Side-chain changes in a nanobody against an endonuclease

The surface this nanobody covered on its target, an endonuclease, was made of a helix, neighbouring strands and a few loop residues. It offered aliphatic and aromatic side chains alongside polar and charged ones. All structures and binding outcomes here are predictions, with no measurements behind them.

Target sequence: MRYYVYVLKSKKGGRLYKGLTQDLIKRISQDNNGENKSTKGFIPWELYHYEIFETRVEARSREKYFKSGSGREFLRALYDKGTFND

Starting nanobody: QLQLVESGGGLVQAGGSMRLSCAASGSIRNYNMGWHRQAPGKQRELVAAIMRKITYYDDSVKGRFTISRDNTKNTVYLQMNSLKVEDTAVYYCARLSPSFTTADYWGQGTQVTVSS

Computed backbone of the complex, before any changes:
Amino acid sequence: MRYYVYVLKSKKGGRLYKGLTQDLIKRISQDNNGENKSTKGFIPWELYHYEIFETRVEARSREKYFKSGSGREFLRALYDKGTFND
Amino acid sequence: QLQLVESGGGLVQAGGSMRLSCAASGSIRNYNMGWHRQAPGKQRELVAAIMRKITYYDDSVKGRFTISRDNTKNTVYLQMNSLKVEDTAVYYCARLSPSFTTADYWGQGTQVTVSS
């Protein structure tokens, strides 16, 4: 079972949104189609960062971290490093 | 200008399988790629998408269709199994925007016809 803890970055001012889902592309599409009141005001959103977990408990713990002050600092550091290699 | 060229469409009996290919004229590494379809009288709809190794499928095709990509060949594939008459459509390859709501480039499309 795969759980994604993800961070979206808005192109409207760079706001970050942190969430947990089992279907990452579907969630990004839903947010960009205005289906979530929490993200509707800052469309469009792009994937900034994600991590994969096998259990919901681990994923929830990491999501809480990203929503904390320390997590915010970690995510800000990623601006200088890039988020994807293929 | 990126060009996308679909191939592999045609006529197939219900329950059959078919594999579509989409050859890109340039690199598709680091881009979101997808397959849309448009049935007669209907709007074009996203069927499957791929972002790196993460995939998305519309509920109507989940478990039957598989999207994949070969970045060294700049090619995207759609393996379609257990085909149904309602899968009949023109299938389009696309390079999707980071938001997944628009496409930067479209192919010309390939017809898939599923007969009973």

Numbering runs sequentially along each chain and follows no antibody scheme. At the start, the binder's CDR2 loop lay against L24, I25 and K26 of the target helix and reached across to the strands. Its CDR3 loop met target I25, I28 and N32 on the helix and E46 on a strand. This design was the first running best.

1. The first change was I54L in CDR2, where the isoleucine had nestled against target Y4, L24, I25 and Y50. With I54L, the binder ranked far below the running best in predicted binding. No reliable pose emerged. Leucine has the same size and much the same hydrophobicity as isoleucine but branches one carbon further out, so this site probably discriminated by shape.

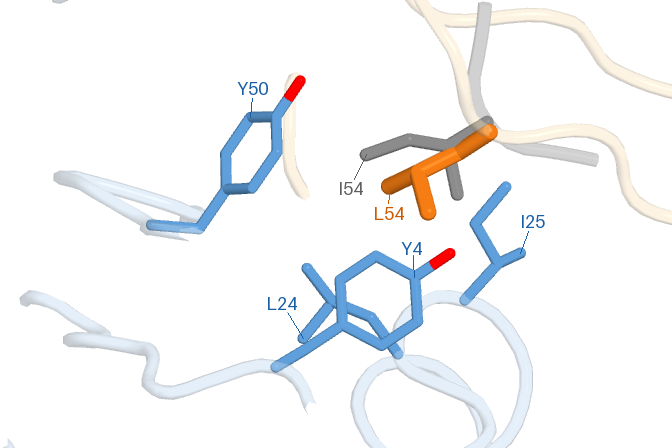
I54L is shown with target Y4, L24, I25 and Y50, with the old side chain in gray, the new one in orange and target residues in blue. The close-ups each come from a single predicted structure, whose polar contacts are dashed; some don't hold up in repeat predictions, and the text doesn't count them.

2. F100V shrank a CDR3 residue whose ring had rested on target I25 and I28. The change was predicted to leave binding about the same, and it was not kept. The valine only grazed target I25 and L47, and the binder sat differently. That rearrangement may have made up for the missing ring, so the tie did not show that the two side chains did the same job.

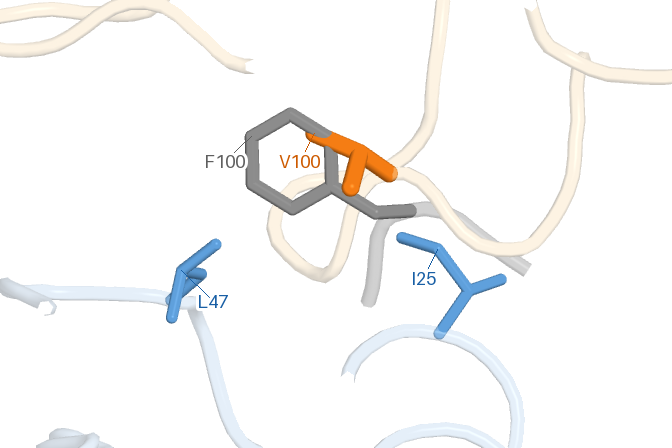
F100V is shown near target I25 and L47, with the old binder laid onto the new pose.

3. Y56L replaced a CDR2 tyrosine that had lain against target I25 and K26. Under Y56L, modelled binding was worse, and the binder could not be placed with confidence. A flat ring can cover both an isoleucine and the hydrocarbon stem of a lysine, which leucine may have done less well.

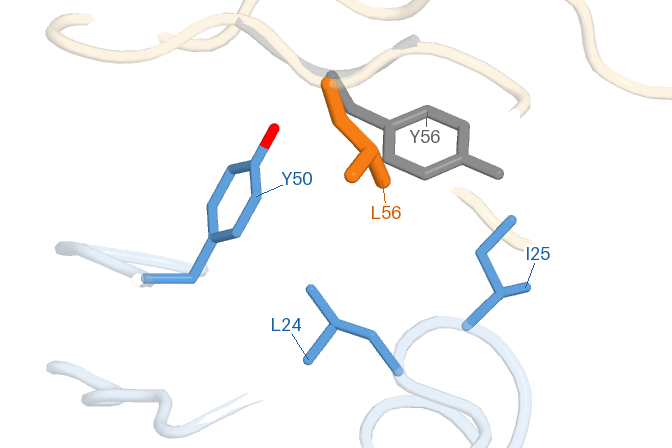
Y56L is shown near target L24, I25 and Y50, with the old binder superposed on the new pose.

4. A49L and I54W enlarged two CDR2 residues. A49 had touched target I25, which I54 also contacted along with Y4, L24 and Y50. What the pair did was sharply reduce predicted binding. The model gave no dependable pose. Crowding around target I25 was a plausible cause, though neither change was tested alone.

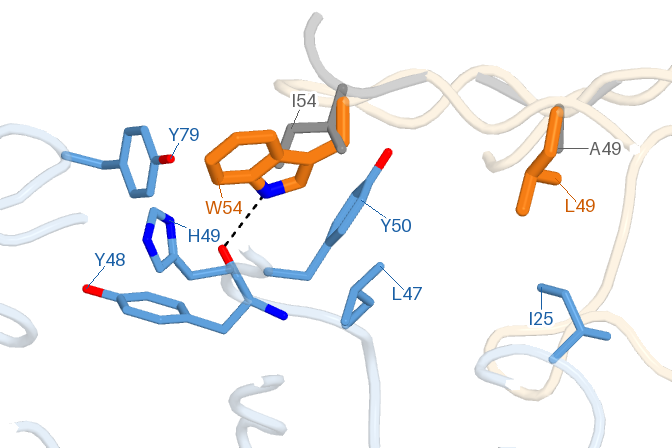
A49L and I54W are shown near target I25, L47, Y50 and Y79, with the old binder laid onto the new pose.

5. This variant combined R52Y with I54L. In CDR2, R52 had leaned on target loop residue F84, while I54 had bridged the helix and strands. With both changes, the design likely ranked below the running best as a binder. Its placement was uncertain. The loss was smaller than with I54L alone, so the tyrosine may have offset some of it, but no trustworthy contacts showed how.

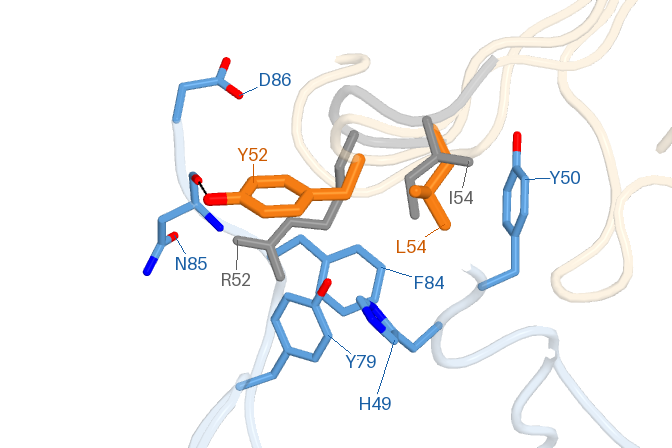
R52Y and I54L are shown near target H49, Y50, Y79 and F84, with the old binder overlaid on the new pose.

6. R52E and I54W altered the same two positions, reversing the charge beside target F84 and enlarging the residue beside target Y4, L24, I25 and Y50. They were predicted to weaken binding greatly, and again no convincing pose was found. Both variants carrying W54 fared very badly, which was consistent with too little room for tryptophan, although each included a second change.

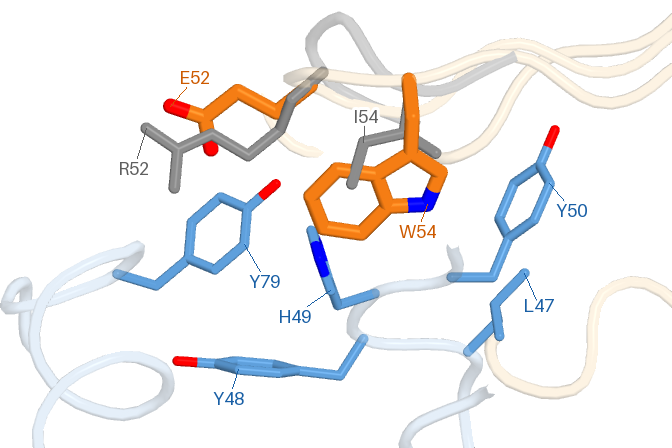
R52E and I54W are shown near target L47, Y48, H49, Y50 and Y79, with the old binder laid onto the new pose.

7. K53E in CDR2 came with P98K in CDR3. K53 had made no lasting contact, and P98 had rested against target E46. Under these changes, computed binding was better, and the variant became the running best. E53 brushed target Y50 and I52, K98 stayed against E46, and binder F100 gained contact with target S29. A lysine beside a glutamate suggested favorable electrostatics, but the gain could not be assigned to either change.

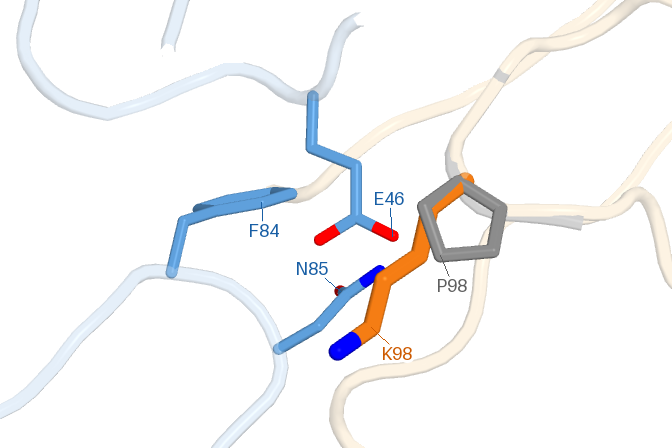
P98K is shown with target E46, F84 and N85.

8. N30L in CDR1 was paired with S99T in CDR3. N30 had only skimmed target D86, while S99 had sat against target N32 and formed a backbone hydrogen bond to it. The pair boosted predicted binding, and both changes were carried forward. T99 preserved both interactions with N32, and L30 had no regular partner on the target. Threonine's extra methyl group might have improved packing or steadied the loop, but the contacts did not reveal which change helped.

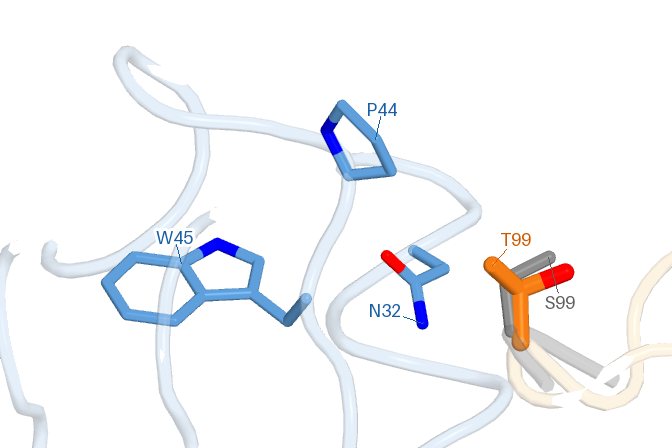
S99T is shown with target N32, P44 and W45.

9. F100Y added a hydroxyl to the ring that now lay across target I25, I28 and S29. With F100Y, the binder fell far below the running best in expected binding. It had no well-defined pose. A hydroxyl is costly to bury without a hydrogen-bond partner, and it also lengthens the side chain, so either effect could have disturbed the fit against the helix.

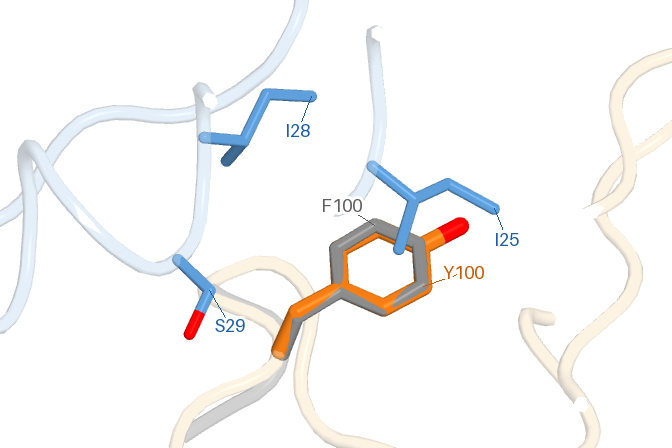
F100Y is shown with target I25, I28 and S29.

10. Y31K changed a CDR1 residue that had no persistent contact with the target. It was predicted to strengthen binding and joined the running best. K31 made no steady contact either, although binder M51 regained the contact with target L24 seen in the starting design. Any benefit was presumably indirect, perhaps through loop conformation or overall charge.

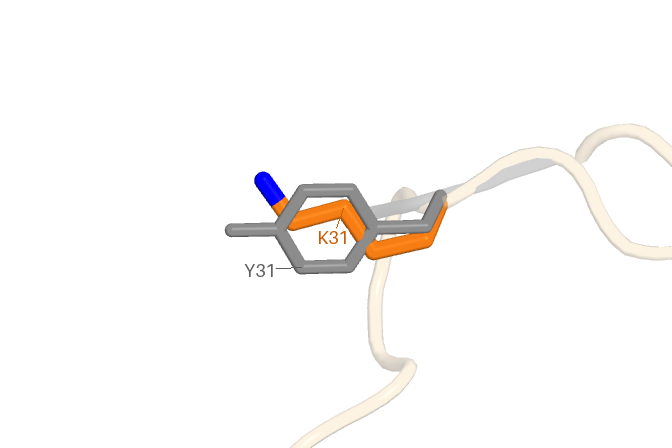
Y31K is shown with no target residue close enough to be drawn.

11. M51L and E53R both fell in CDR2. M51 had reached target L24, I25 and L47, and E53 by now formed a hydrogen bond with target Y50. Under the pair, modelled binding was far worse. L51 lay against target F84 instead, while R53 made backbone hydrogen bonds to target R2 and Y50 and touched I52. Binder Y56 also met target D23, and F100 formed a backbone hydrogen bond to target S29. These additions may have failed to repay the loss of methionine's hydrophobic contacts, though the two changes were not separated.

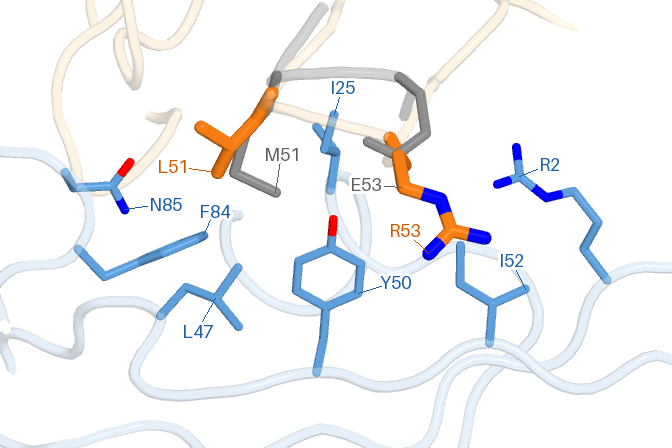
M51L and E53R are shown with target R2, I25, L47, Y50, I52 and F84.

12. Y56D replaced the ring lying on target I25 and K26, and T99S restored serine beside target N32. Together they greatly reduced predicted binding. S99 kept the interactions with N32. D56 still touched I25 and K26 but brought its negative charge close to target D23. Repulsion and the missing ring offered a likely explanation, and the return to serine may have contributed.

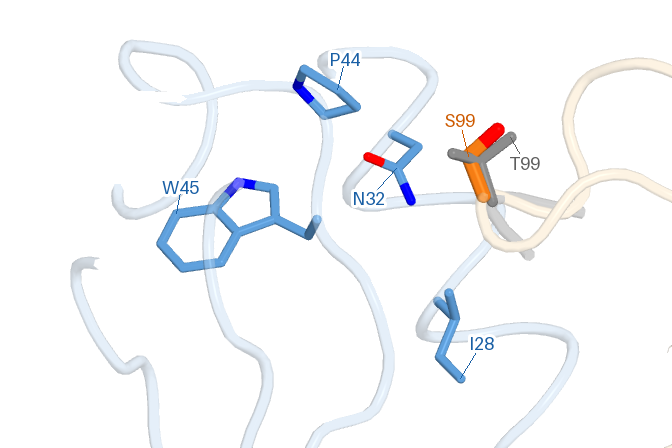
T99S is shown with target I28, N32, P44 and W45.

13. R52I and T55F put two hydrophobic residues into CDR2. R52 had rested on target F84, and T55 had lightly touched target D23 and I25. With these changes, the design likely ranked below the running best as a binder. The new isoleucine lost F84 and merely grazed target Y50, while F55 made the same faint contacts as threonine. The variant seemed to have given up a useful contact without gaining any real packing.

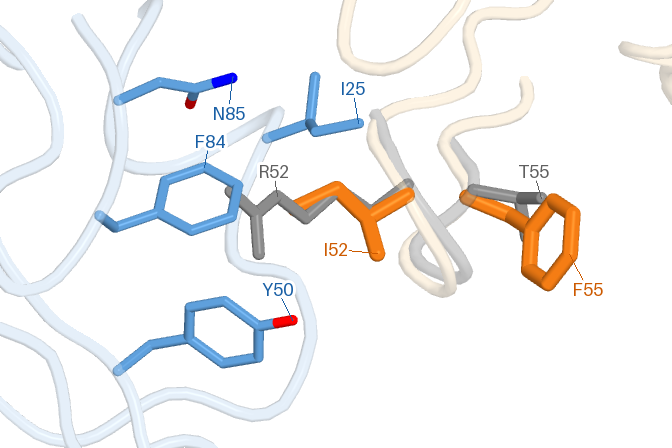
R52I and T55F are shown with target I25, Y50, F84 and N85.

14. R52K and T99G changed the residues that had lain against target F84 and N32, respectively. They were predicted to weaken binding by a wide margin. K52 only brushed target Y50, and G99 kept the backbone hydrogen bond to N32 but lost the packing. Binder M51 also came away from target L24 and I25, and F100 from S29. Lysine lacks arginine's flat guanidinium group, which suits an aromatic partner, and glycine makes loops more flexible, so either could have loosened the interface.

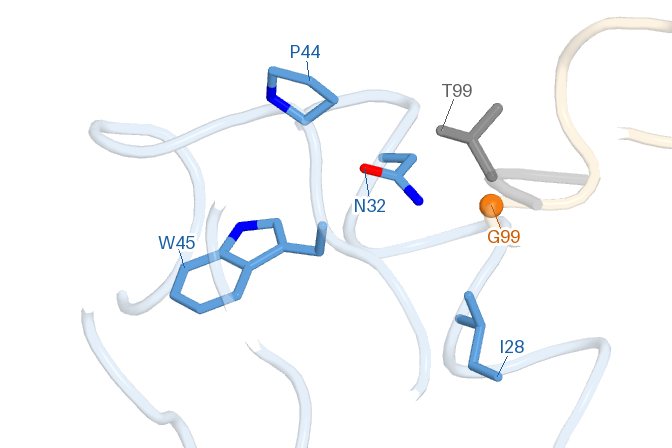
T99G is shown with target I28, N32, P44 and W45.

15. Y56F removed the hydroxyl from the tyrosine covering target I25 and K26. Under Y56F, computed binding was essentially unaffected, and the running best kept its tyrosine. F56 touched the same two residues. Taken with the leucine and aspartate variants, this suggested that the ring mattered here and the hydroxyl added little.

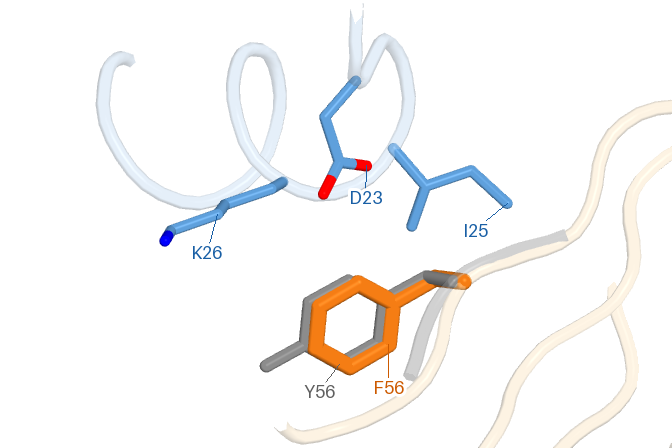
Y56F is shown with target D23, I25 and K26.

16. T99S and F100Y altered adjacent CDR3 residues, the first of which had contacted target N32 and the second I25, I28 and S29. Their effect was to cut predicted binding steeply. S99 held on to N32 and Y100 to I25 and I28, but the S29 contact disappeared, and binder M51 lost target L24 and I25. F100Y alone had already caused a large drop, making the tyrosine the likelier cause.

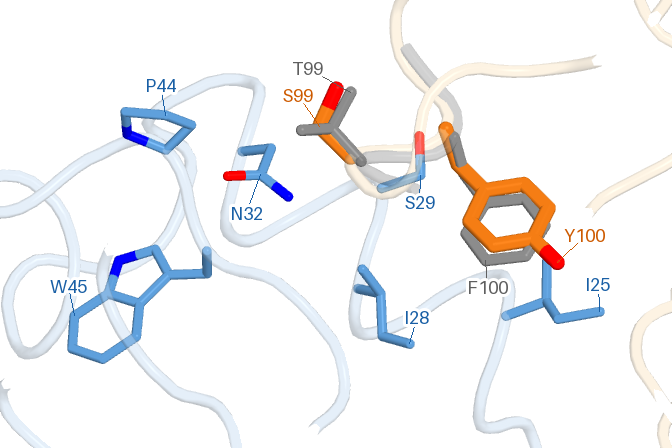
T99S and F100Y are shown with target I25, I28, S29, N32, P44 and W45.

17. F100L exchanged the ring on target I25, I28 and S29 for a smaller aliphatic side chain. With F100L, the binder ranked below the running best in predicted binding. L100 retained I25 and I28 but not S29. Phenylalanine's reach probably mattered in this pose, since valine had matched it only in an earlier design and with the binder repositioned.

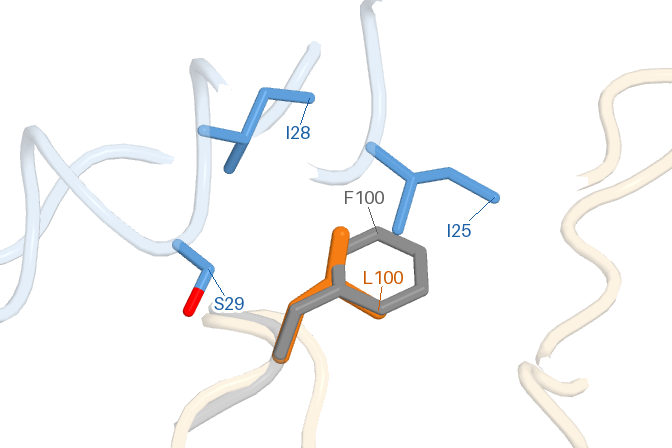
F100L is shown with target I25, I28 and S29.

The best design overall was variant 10, which carried N30L, Y31K, K53E, P98K and S99T. Its predicted binding was far better than that of the starting design, and its interface was modelled with moderate confidence.

Final nanobody: QLQLVESGGGLVQAGGSMRLSCAASGSIRLKNMGWHRQAPGKQRELVAAIMREITYYDDSVKGRFTISRDNTKNTVYLQMNSLKVEDTAVYYCARLSKTFTTADYWGQGTQVTVSS

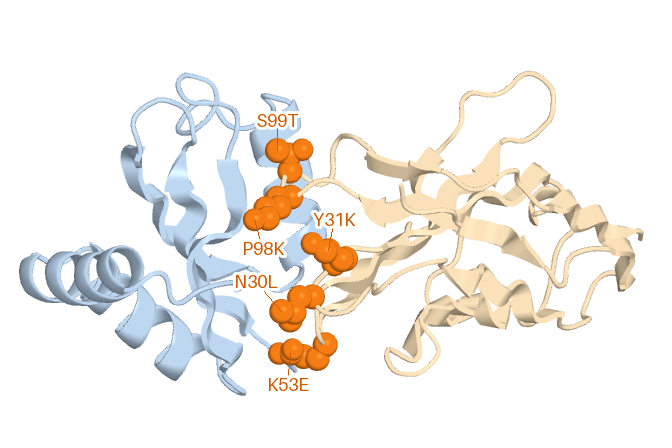
The whole final complex is shown with the target in pale blue, the binder in pale orange and the side chains that differ from the start as orange spheres.

For this target, the predictions favored a closely fitted hydrophobic surface around I25 of the helix, supplied by binder A49, M51, I54, Y56 and F100. The clearest preferences were for isoleucine at 54, an aromatic ring at 56, where tyrosine and phenylalanine both served, and phenylalanine at 100. A small residue at 49, methionine at 51 and arginine at 52 against target F84 also appeared favored, though only paired changes tested them.

Around that core, the best-ranked binder placed E53 by target Y50, K98 by target E46, and T99 and T101 against target N32, with L30 and K31 making no steady contact. The predictions argued against leucine at binder positions 54, 56 or 100 and against a hydroxyl on the ring at 100. More tentatively, they disfavored extra bulk at 49 and 54, a negative charge at 56 near target D23, and glycine at 99.